# Designing a minibinder against a bacterial HTH cro/C1-type domain-containing protein

The target was a bacterial HTH cro/C1-type domain-containing protein.

Target sequence: MTINTHIEIRLKNPIHPGNFIKYEVIEPLALSVTSAANILGVSRATLSALLNERAHLSPEMALRIEKAFGVSMDTLMRMQSSYDIAQTRKRAAEIKVAPYSKKSIEPNTATRKN

Starting binder sequence: DDDDDKGSGGKISKKFRQRIKYVVAIFAYTFPNEVLKDFVDTMKELKNKKFESEEDKKIKEFISLILDFFEIEEVQ

Predicted complex (target, then binder):
């Protein structure tokens, strides 16, 4: 019998796709948020929320960014998903859910303590 | 225009370090955890080898920089 420790590798500081887009796409092109929003066909407020990490990257936005700036939609969506996983795992103790157990439903135990 | 602005005489610039950070992040988001584990294990093995030259010392420092972007969690 082999006892094996599972090793999980994660980034210490996961990167939100909005941060990546701001500093690796928009800023190097010297675009204002207003100009970039016009190029992407979205409101400035929508883009600003993404760049300031207040909104998730949607698949539609990721496709707009791929079309306009050539950054892979797949990479951007994986970045968002990995960021969300990391952030949620940091809060795991706050999310209280018991594993599902398929138990027989007992008569007379439909409600608690009464 | 100052050519040294891009590579200050043998020092790793903050801009280059930022670029490495994003490259490492994309690598981590693109590949499955098994590949990341193999990569990290290899880097740790290289870091632990006894290298004595000045070039080897720089290689170890770069390996340490790379490893610093990752955290390793053993699930028991």
């Amino acid at each position: 019998m082999t006892i094996n420790t599972h090793i999980e590798i994660r980034l210490k500081n996961p990167i939100h796709p909005g941060n990546f887009i701001k500093y690796e796409v928009i800023e190097p092109l010297a675009l204002s948020v207003t100009s970039a929003a016009n190029i992407l066909g979205v409101s400035r407020a929508t883009l600003s929320a993404l760049l300031n990490e207040r909104a998730h990257l949607s698949p539609e936005m990721a496709l707009r960014i791929e079309k306009a700036f050539g950054v892979s939609m797949d990479t951007l969506m994986r970045m968002q998903s990995s960021y969300d996983i990391a952030q949620t795992r940091k809060r795991a103790a706050e999310i209280k859910v018991a594993p599902y157990s398929k138990k027989s439903i007992e008569p007379n135990t439909a409600t608690r303590k009464n | 225009d100052d050519d040294d602005d891009k590579g200050s005489g043998g020092k790793i610039s903050k801009k280059f370090r930022q670029r490495i950070k994003y490259v490492v992040a994309i690598f981590a988001y693109t590949f499955p955890n098994e590949v990341l584990k193999d990569f990290v294990d290899t880097m740790k093995e290289l870091k632990n080898k006894k290298f004595e030259s000045e070039e080897d010392k720089k290689i170890k420092e770069f390996i340490s920089l790379i490893l610093d972007f990752f955290e390793i969690e053993e699930v028991q």

All structures were predicted, and each outcome came from comparing computed interfaces, with nothing measured in the laboratory.

## 1. Y29->I

The change Y29->I, in the binder's second helix, raised predicted affinity. Tyrosine had rested against target L11 and S82 and hydrogen-bonded to the backbone of target I15. Isoleucine lay against target R78 and M79 instead, and may have fitted their long side chains more comfortably than the bulky ring could. This variant became the template, the best design so far and the basis for further changes.

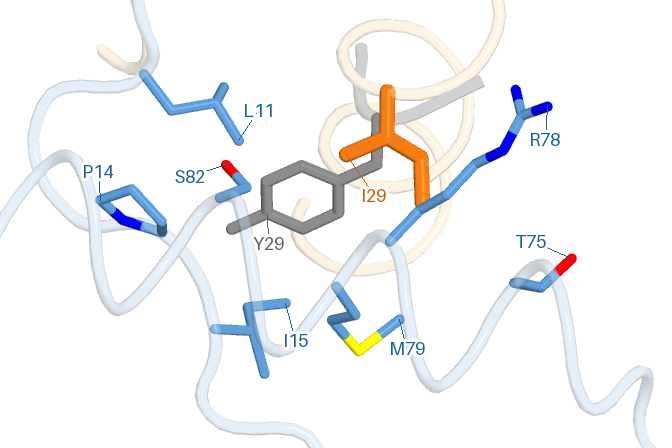
Y29->I, with the old side chain in gray, the new one in orange, and target residues including L11, R78, M79 and S82 in blue. The close-ups each come from a single predicted structure, whose polar contacts are dashed; the text goes by what most predictions agree on, which may be fewer bonds.

## 2. K37->I + F70->L

With K37->I in the third helix and F70->L in the binder's strand, predicted affinity rose, and both changes were kept. Lysine had touched target I9, whereas isoleucine reached target I7 as well, plausibly a better match for this nonpolar pair. Leucine preserved the phenylalanine's contacts with target I9 and L11. Binder N33 also gained a hydrogen bond to the backbone of target I7. Neither change could be credited alone.

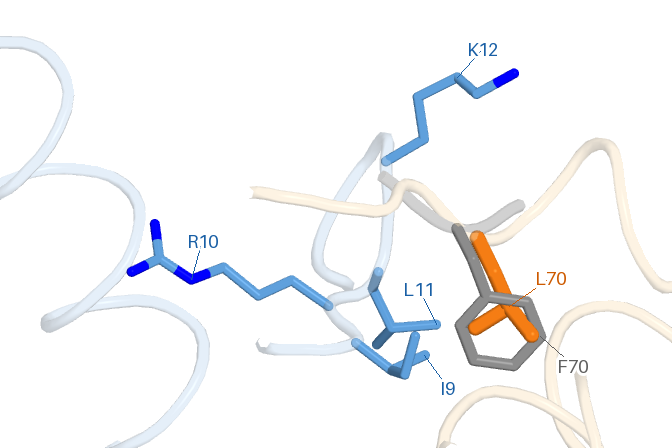
F70->L beside target I9, R10, L11 and K12.

## 3. I72->F

Predicted affinity fell when the strand received I72->F, so the template stayed as it was. The ring retained the contact with target I9 and added one with target I7. The contacts did not explain the loss: touching more of the target was no guarantee of improvement.

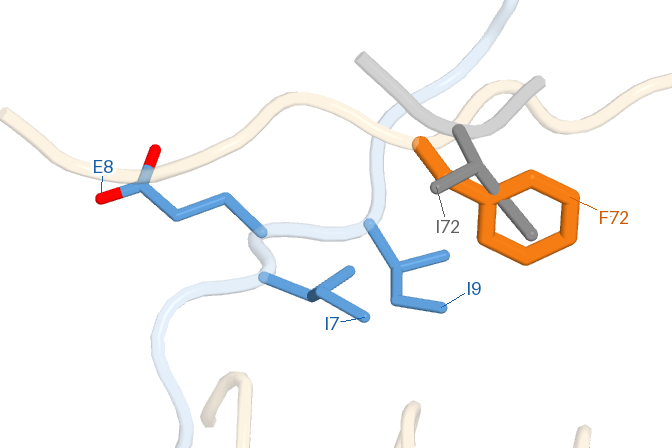
I72->F with target I7, E8 and I9.

## 4. A25->L + V75->S

Combining A25->L in the second helix with V75->S in the strand made predicted affinity fall sharply. Leucine added target M79 to the alanine's partners, L11 and I15, while binder I26 lost touch with target T75, possibly through crowding. Serine kept the backbone hydrogen bond with target H6 but gave up the valine's packing against H6 and E8. Either change could have been responsible, and both were dropped.

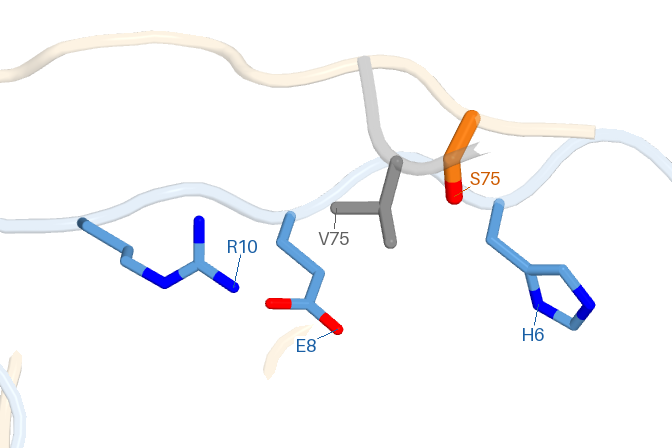
V75->S near target H6, E8 and R10.

## 5. I29->V + L70->I

The pair I29->V + L70->I brought a steep fall in predicted affinity and was discarded. The shorter valine touched target R78 but no longer M79. Isoleucine, which branches closer to the backbone than leucine, held target I9 but lost L11. Binder N33 also lost its hydrogen bond to target I7. Together, two conservative changes appeared to loosen the fit of both helix and strand.

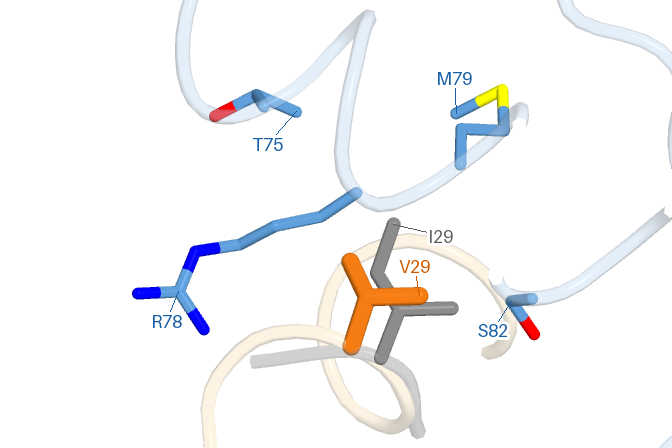
I29->V among target T75, R78, M79 and S82.

## 6. E71->A

E71->A, in the strand, lowered predicted affinity, and the template kept its glutamate. The backbone hydrogen bond with target R10 survived, but alanine could not lie along target R10 and K12 as glutamate had. Lost side-chain reach was a likely cause, perhaps along with the lost negative charge.

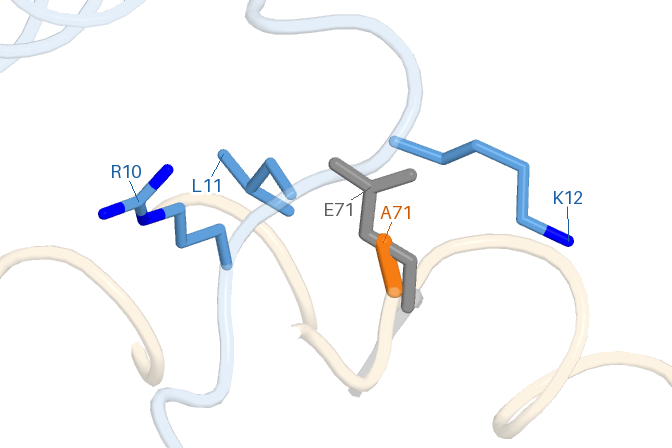
E71->A opposite target R10, L11 and K12.

## 7. F69->R

After F69->R in the fourth helix, predicted affinity fell, and the change was set aside. Both residues made the same backbone hydrogen bond with target K12, but neighboring binder D68 lost its salt bridge to that lysine. The added positive charge may have competed for the aspartate, or the binder may have needed the ring for its own packing.

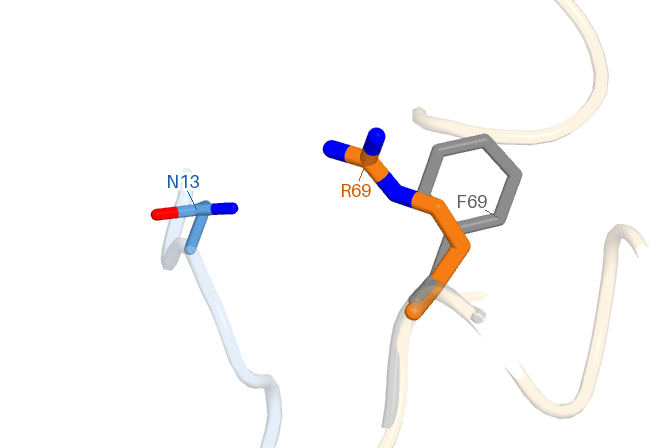
F69->R near target N13.

## 8. I29->E

I29->E left predicted affinity about level. Glutamate kept the contacts with target R78 and M79, reached target L11 and hydrogen-bonded to target S82, while binder T30 gained a hydrogen bond to target T75. The site thus accepted a polar residue, although the cost of partly burying a charge may have offset the new bonds. The template retained isoleucine.

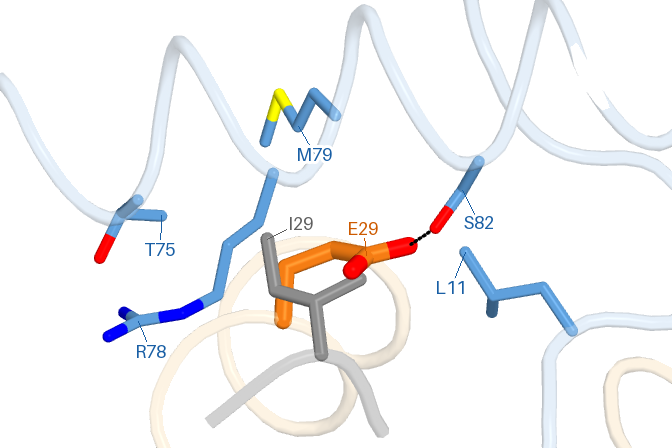
I29->E with target L11, T75, R78, M79 and S82.

## 9. K21->V + I26->L + D68->W + E71->Q

Predicted affinity fell sharply for K21->V + I26->L + D68->W + E71->Q, and the variant was rejected. In the template, binder K21 had touched target I15, and binder I26 had touched target F20 and T75. Binder D68 and E71 had both engaged target K12. The variant could not be placed reliably on the target, so its contacts were unknown. Removing two acids beside a basic stretch was one possible cause.

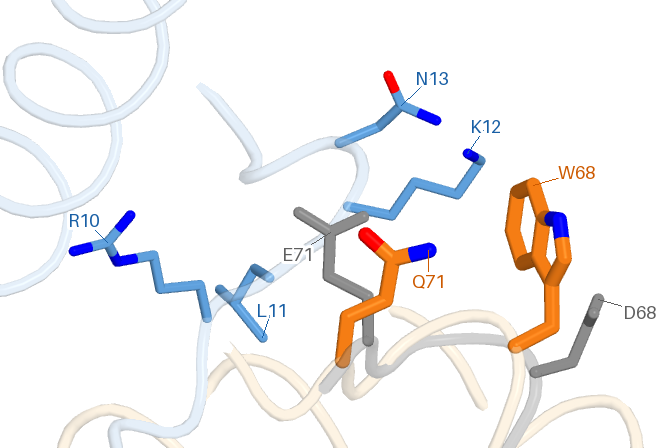
E71->Q and D68->W with target R10, L11, K12 and N13.

## 10. K21->E + Y22->H + I26->L + I29->H

The second helix took K21->E + Y22->H + I26->L + I29->H, and predicted affinity rose. Binder H22 kept the tyrosine's partners and added contact with target Y23 and a hydrogen bond to target E24. Binder H29 added contact with target L11 and a backbone hydrogen bond to target R78. Binder E21 still touched target I15, and L26 kept target F20 but lost T75.

Histidine's compact polar ring may have suited these mixed surfaces, though no change was isolated. All four entered the template, despite the loss of the salt bridge between binder D68 and target K12.

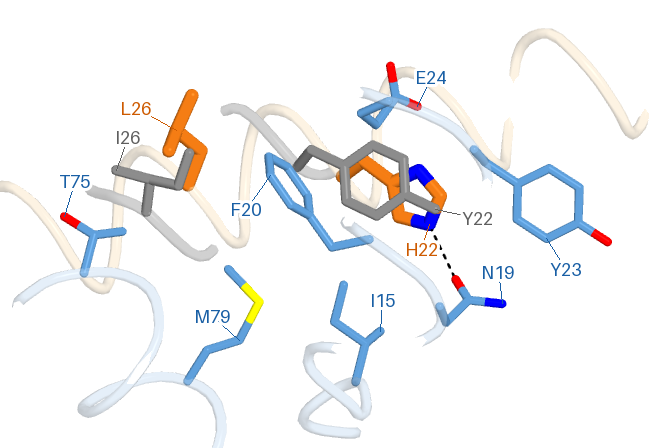
Y22->H and I26->L with target residues including N19, F20, Y23 and E24.

## 11. E21->Q + E71->K

E21->Q + E71->K made no appreciable difference to predicted affinity and was not adopted. Glutamine stayed against target I15 and added a hydrogen bond to the backbone of target N13. Lysine maintained the glutamate's contacts with target R10 and K12 despite its opposite charge. Set beside the alanine result, this suggested that length mattered more than charge at binder position 71, unless the two changes cancelled out.

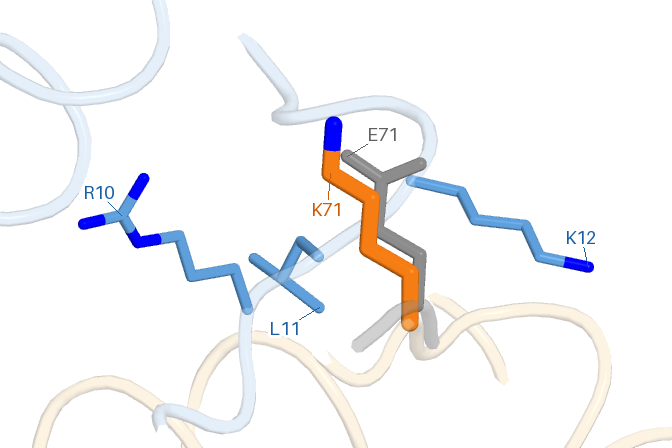
E71->K alongside target R10, L11 and K12.

## 12. A28->V

A rise in predicted affinity followed A28->V in the second helix, and valine was carried forward. Both residues touched target L11, but the larger nonpolar side chain probably covered it more fully. The gain came even though binder L70 lost contact with that same leucine and binder N33 with target E8.

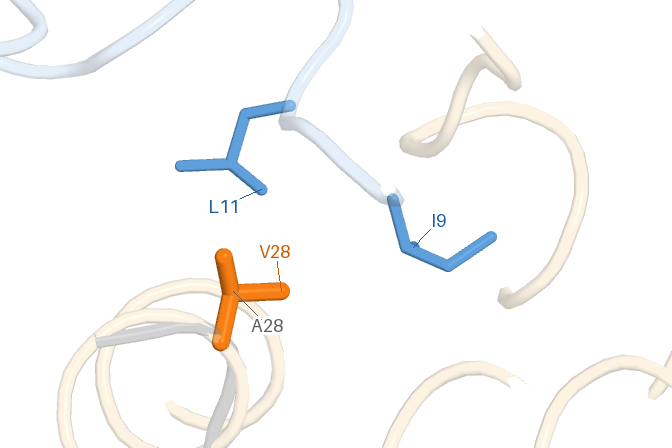
A28->V next to target I9 and L11.

## 13. Q18->R + V75->K

Predicted affinity held steady with Q18->R + V75->K, leaving the template unchanged. Arginine in the second helix rested on target Y23 as glutamine had. Lysine preserved both the backbone hydrogen bond and the packing with target H6, presumably using its hydrocarbon stem. Binder K15 lost its salt bridge to target E27 without evident net cost.

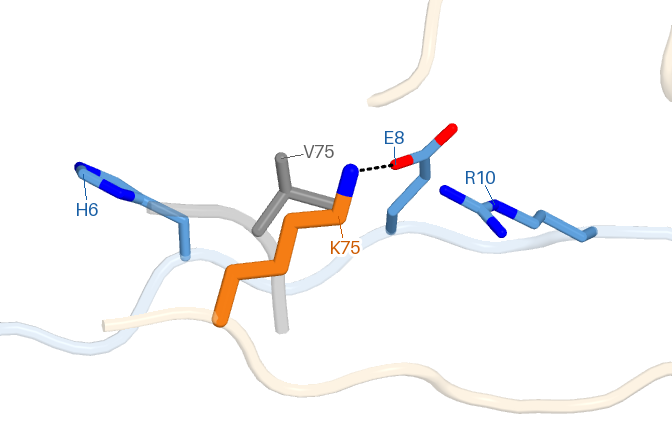
V75->K beside target H6, E8 and R10.

## 14. Q18->Y + L36->D + E74->S + V75->Y

Together, Q18->Y + L36->D + E74->S + V75->Y lowered predicted affinity, and none was kept. Binder Y18 and Y75 added hydrogen bonds to target N19 and E8, respectively. However, aspartate only grazed target I9, where leucine had packed, and serine largely withdrew from target T5 and I7. Binder N33 also lost its hydrogen bonds to the target backbone. Placing a charge beside the nonpolar target I9 was a plausible but unproven cause.

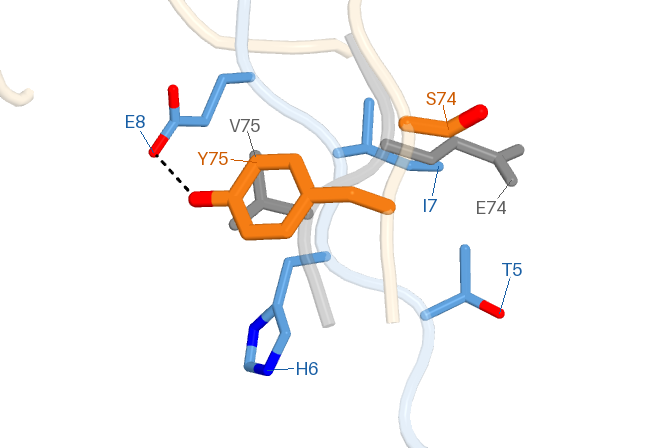
V75->Y and E74->S along target T5, H6, I7 and E8.

## 15. H22->Y + V24->I + D68->W + E74->H

With H22->Y + V24->I + D68->W + E74->H, predicted affinity fell, so the template stood. Tyrosine lacked the histidine's hydrogen bond to target E24, and binder H74 lost the glutamate's packing against target T5 and I7. These losses seemed likelier causes than the other two changes, since binder position 24 still only brushed target L11 and position 68 kept its backbone hydrogen bond to target K12.

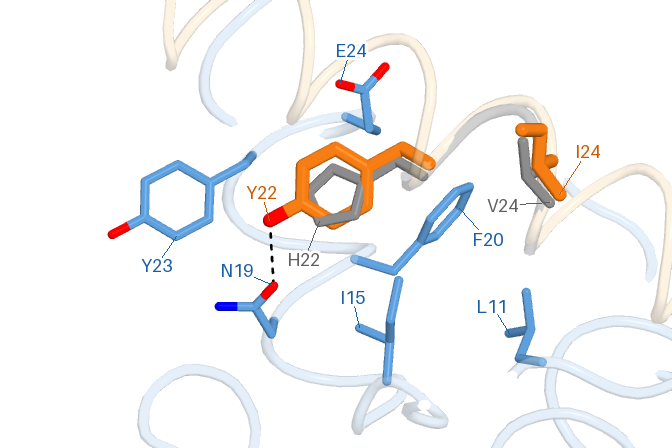
H22->Y and V24->I with target residues including L11, N19, Y23 and E24.

## 16. Q18->R

On its own, Q18->R left predicted affinity essentially unchanged and was not retained. Contact with target Y23 persisted, while the salt bridge from binder K15 to target E27 again disappeared. That bridge probably contributed little.

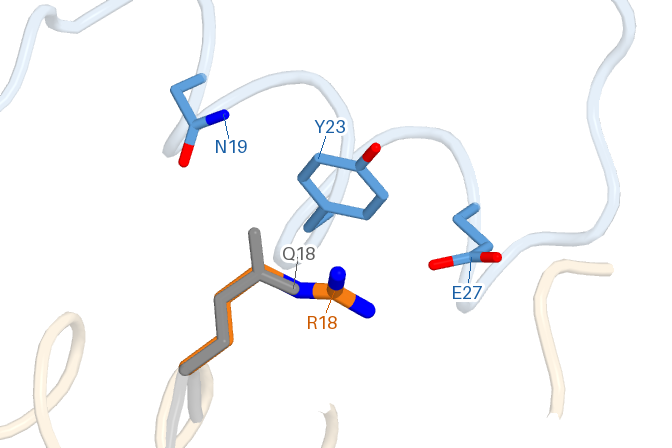
Q18->R near target N19, Y23 and E27.

## 17. D41->N + I72->F

Predicted affinity stayed about the same with D41->N + I72->F, and neither was adopted. Binder position 41, in the third helix, made no consistent target contact before or after. Phenylalanine again added target I7 to the contact with I9. The contacts did not reveal why it was tolerated this time, and both the newer template and the accompanying change could have mattered.

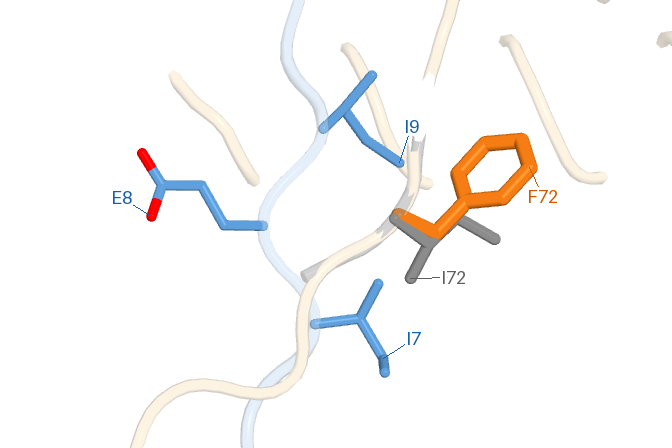
I72->F against target I7, E8 and I9.

## 18. V24->F + L70->N

V24->F + L70->N produced a large fall in predicted affinity and was discarded. Phenylalanine pressed against target L11, which valine had hardly reached, while binder H29 lost its contact there. Asparagine still touched target I9 but offered it a polar amide. Crowding around target L11, a poor chemical match at I9, or both could have explained the fall.

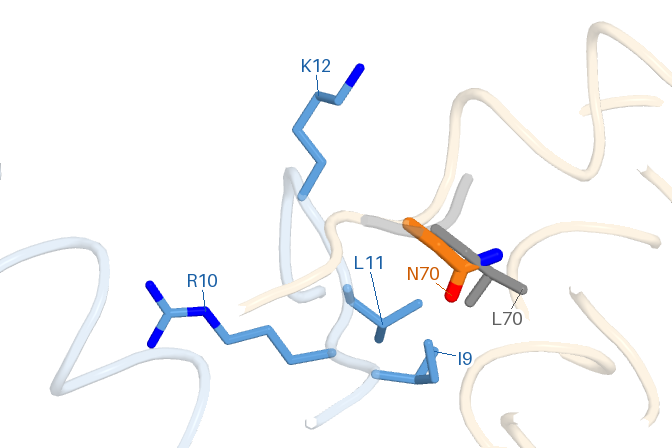
L70->N with target I9, R10, L11 and K12.

## 19. D68->N

D68->N, in the fourth helix, scarcely moved predicted affinity, so aspartate stayed. Asparagine kept the backbone hydrogen bond to target K12 and formed another hydrogen bond with it. Because the template already lacked the salt bridge here, removing the charge presumably cost little.

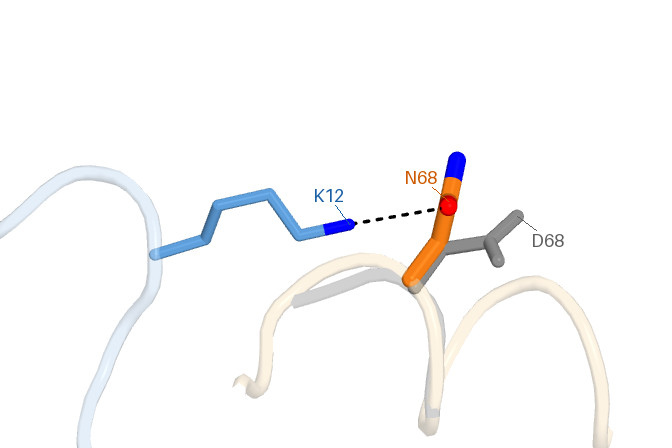
D68->N beside target K12.

## The final design and what the target wants

The best design was variant 12, whose predicted affinity had risen far above that of the start. It carried K21->E + Y22->H + I26->L + A28->V + Y29->H + K37->I + F70->L.

Final binder sequence: DDDDDKGSGGKISKKFRQRIEHVVALFVHTFPNEVLIDFVDTMKELKNKKFESEEDKKIKEFISLILDFLEIEEVQ

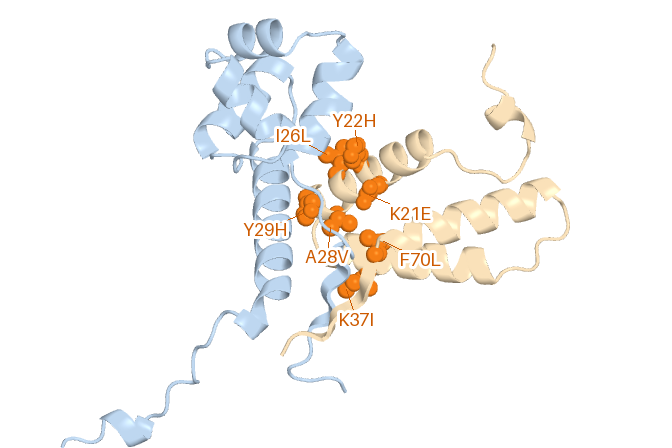
The whole final complex, with the target in pale blue, the binder in pale orange and side chains that differ from the start as orange spheres.

The predictions favored a binder that paired its backbone, at positions 69, 71, 73 and 75, with the target stretch from H6 to K12 and covered that stretch's nonpolar side chains. Binder L36, I37, V40, L70 and I72 gathered around target I9, and binder N33 hydrogen-bonded to the nearby target backbone. Valine was preferred to alanine at binder position 28, against target L11. Position 71 appeared to need a long side chain beside target R10 and K12, and positions 74 and 75 needed side chains able to pack along target T5 to I7.

In the second helix, the favored combination placed histidine at position 22, hydrogen-bonded to target N19 and E24, and at position 29, against target L11, R78 and M79. Between them, a small A25 met target L11 and I15, and a nonpolar L26 met target F20. Binder positions 18 and 68 tolerated arginine and asparagine, respectively.

The predictions argued against alanine at binder position 71 and arginine at 69, and found no benefit in phenylalanine at 72. Less certainly, because the changes came in groups, they disfavored polar residues at 36 and 70, extra bulk at 24, 25 and 68, serine at 74 and 75, and valine at 29 paired with isoleucine at 70.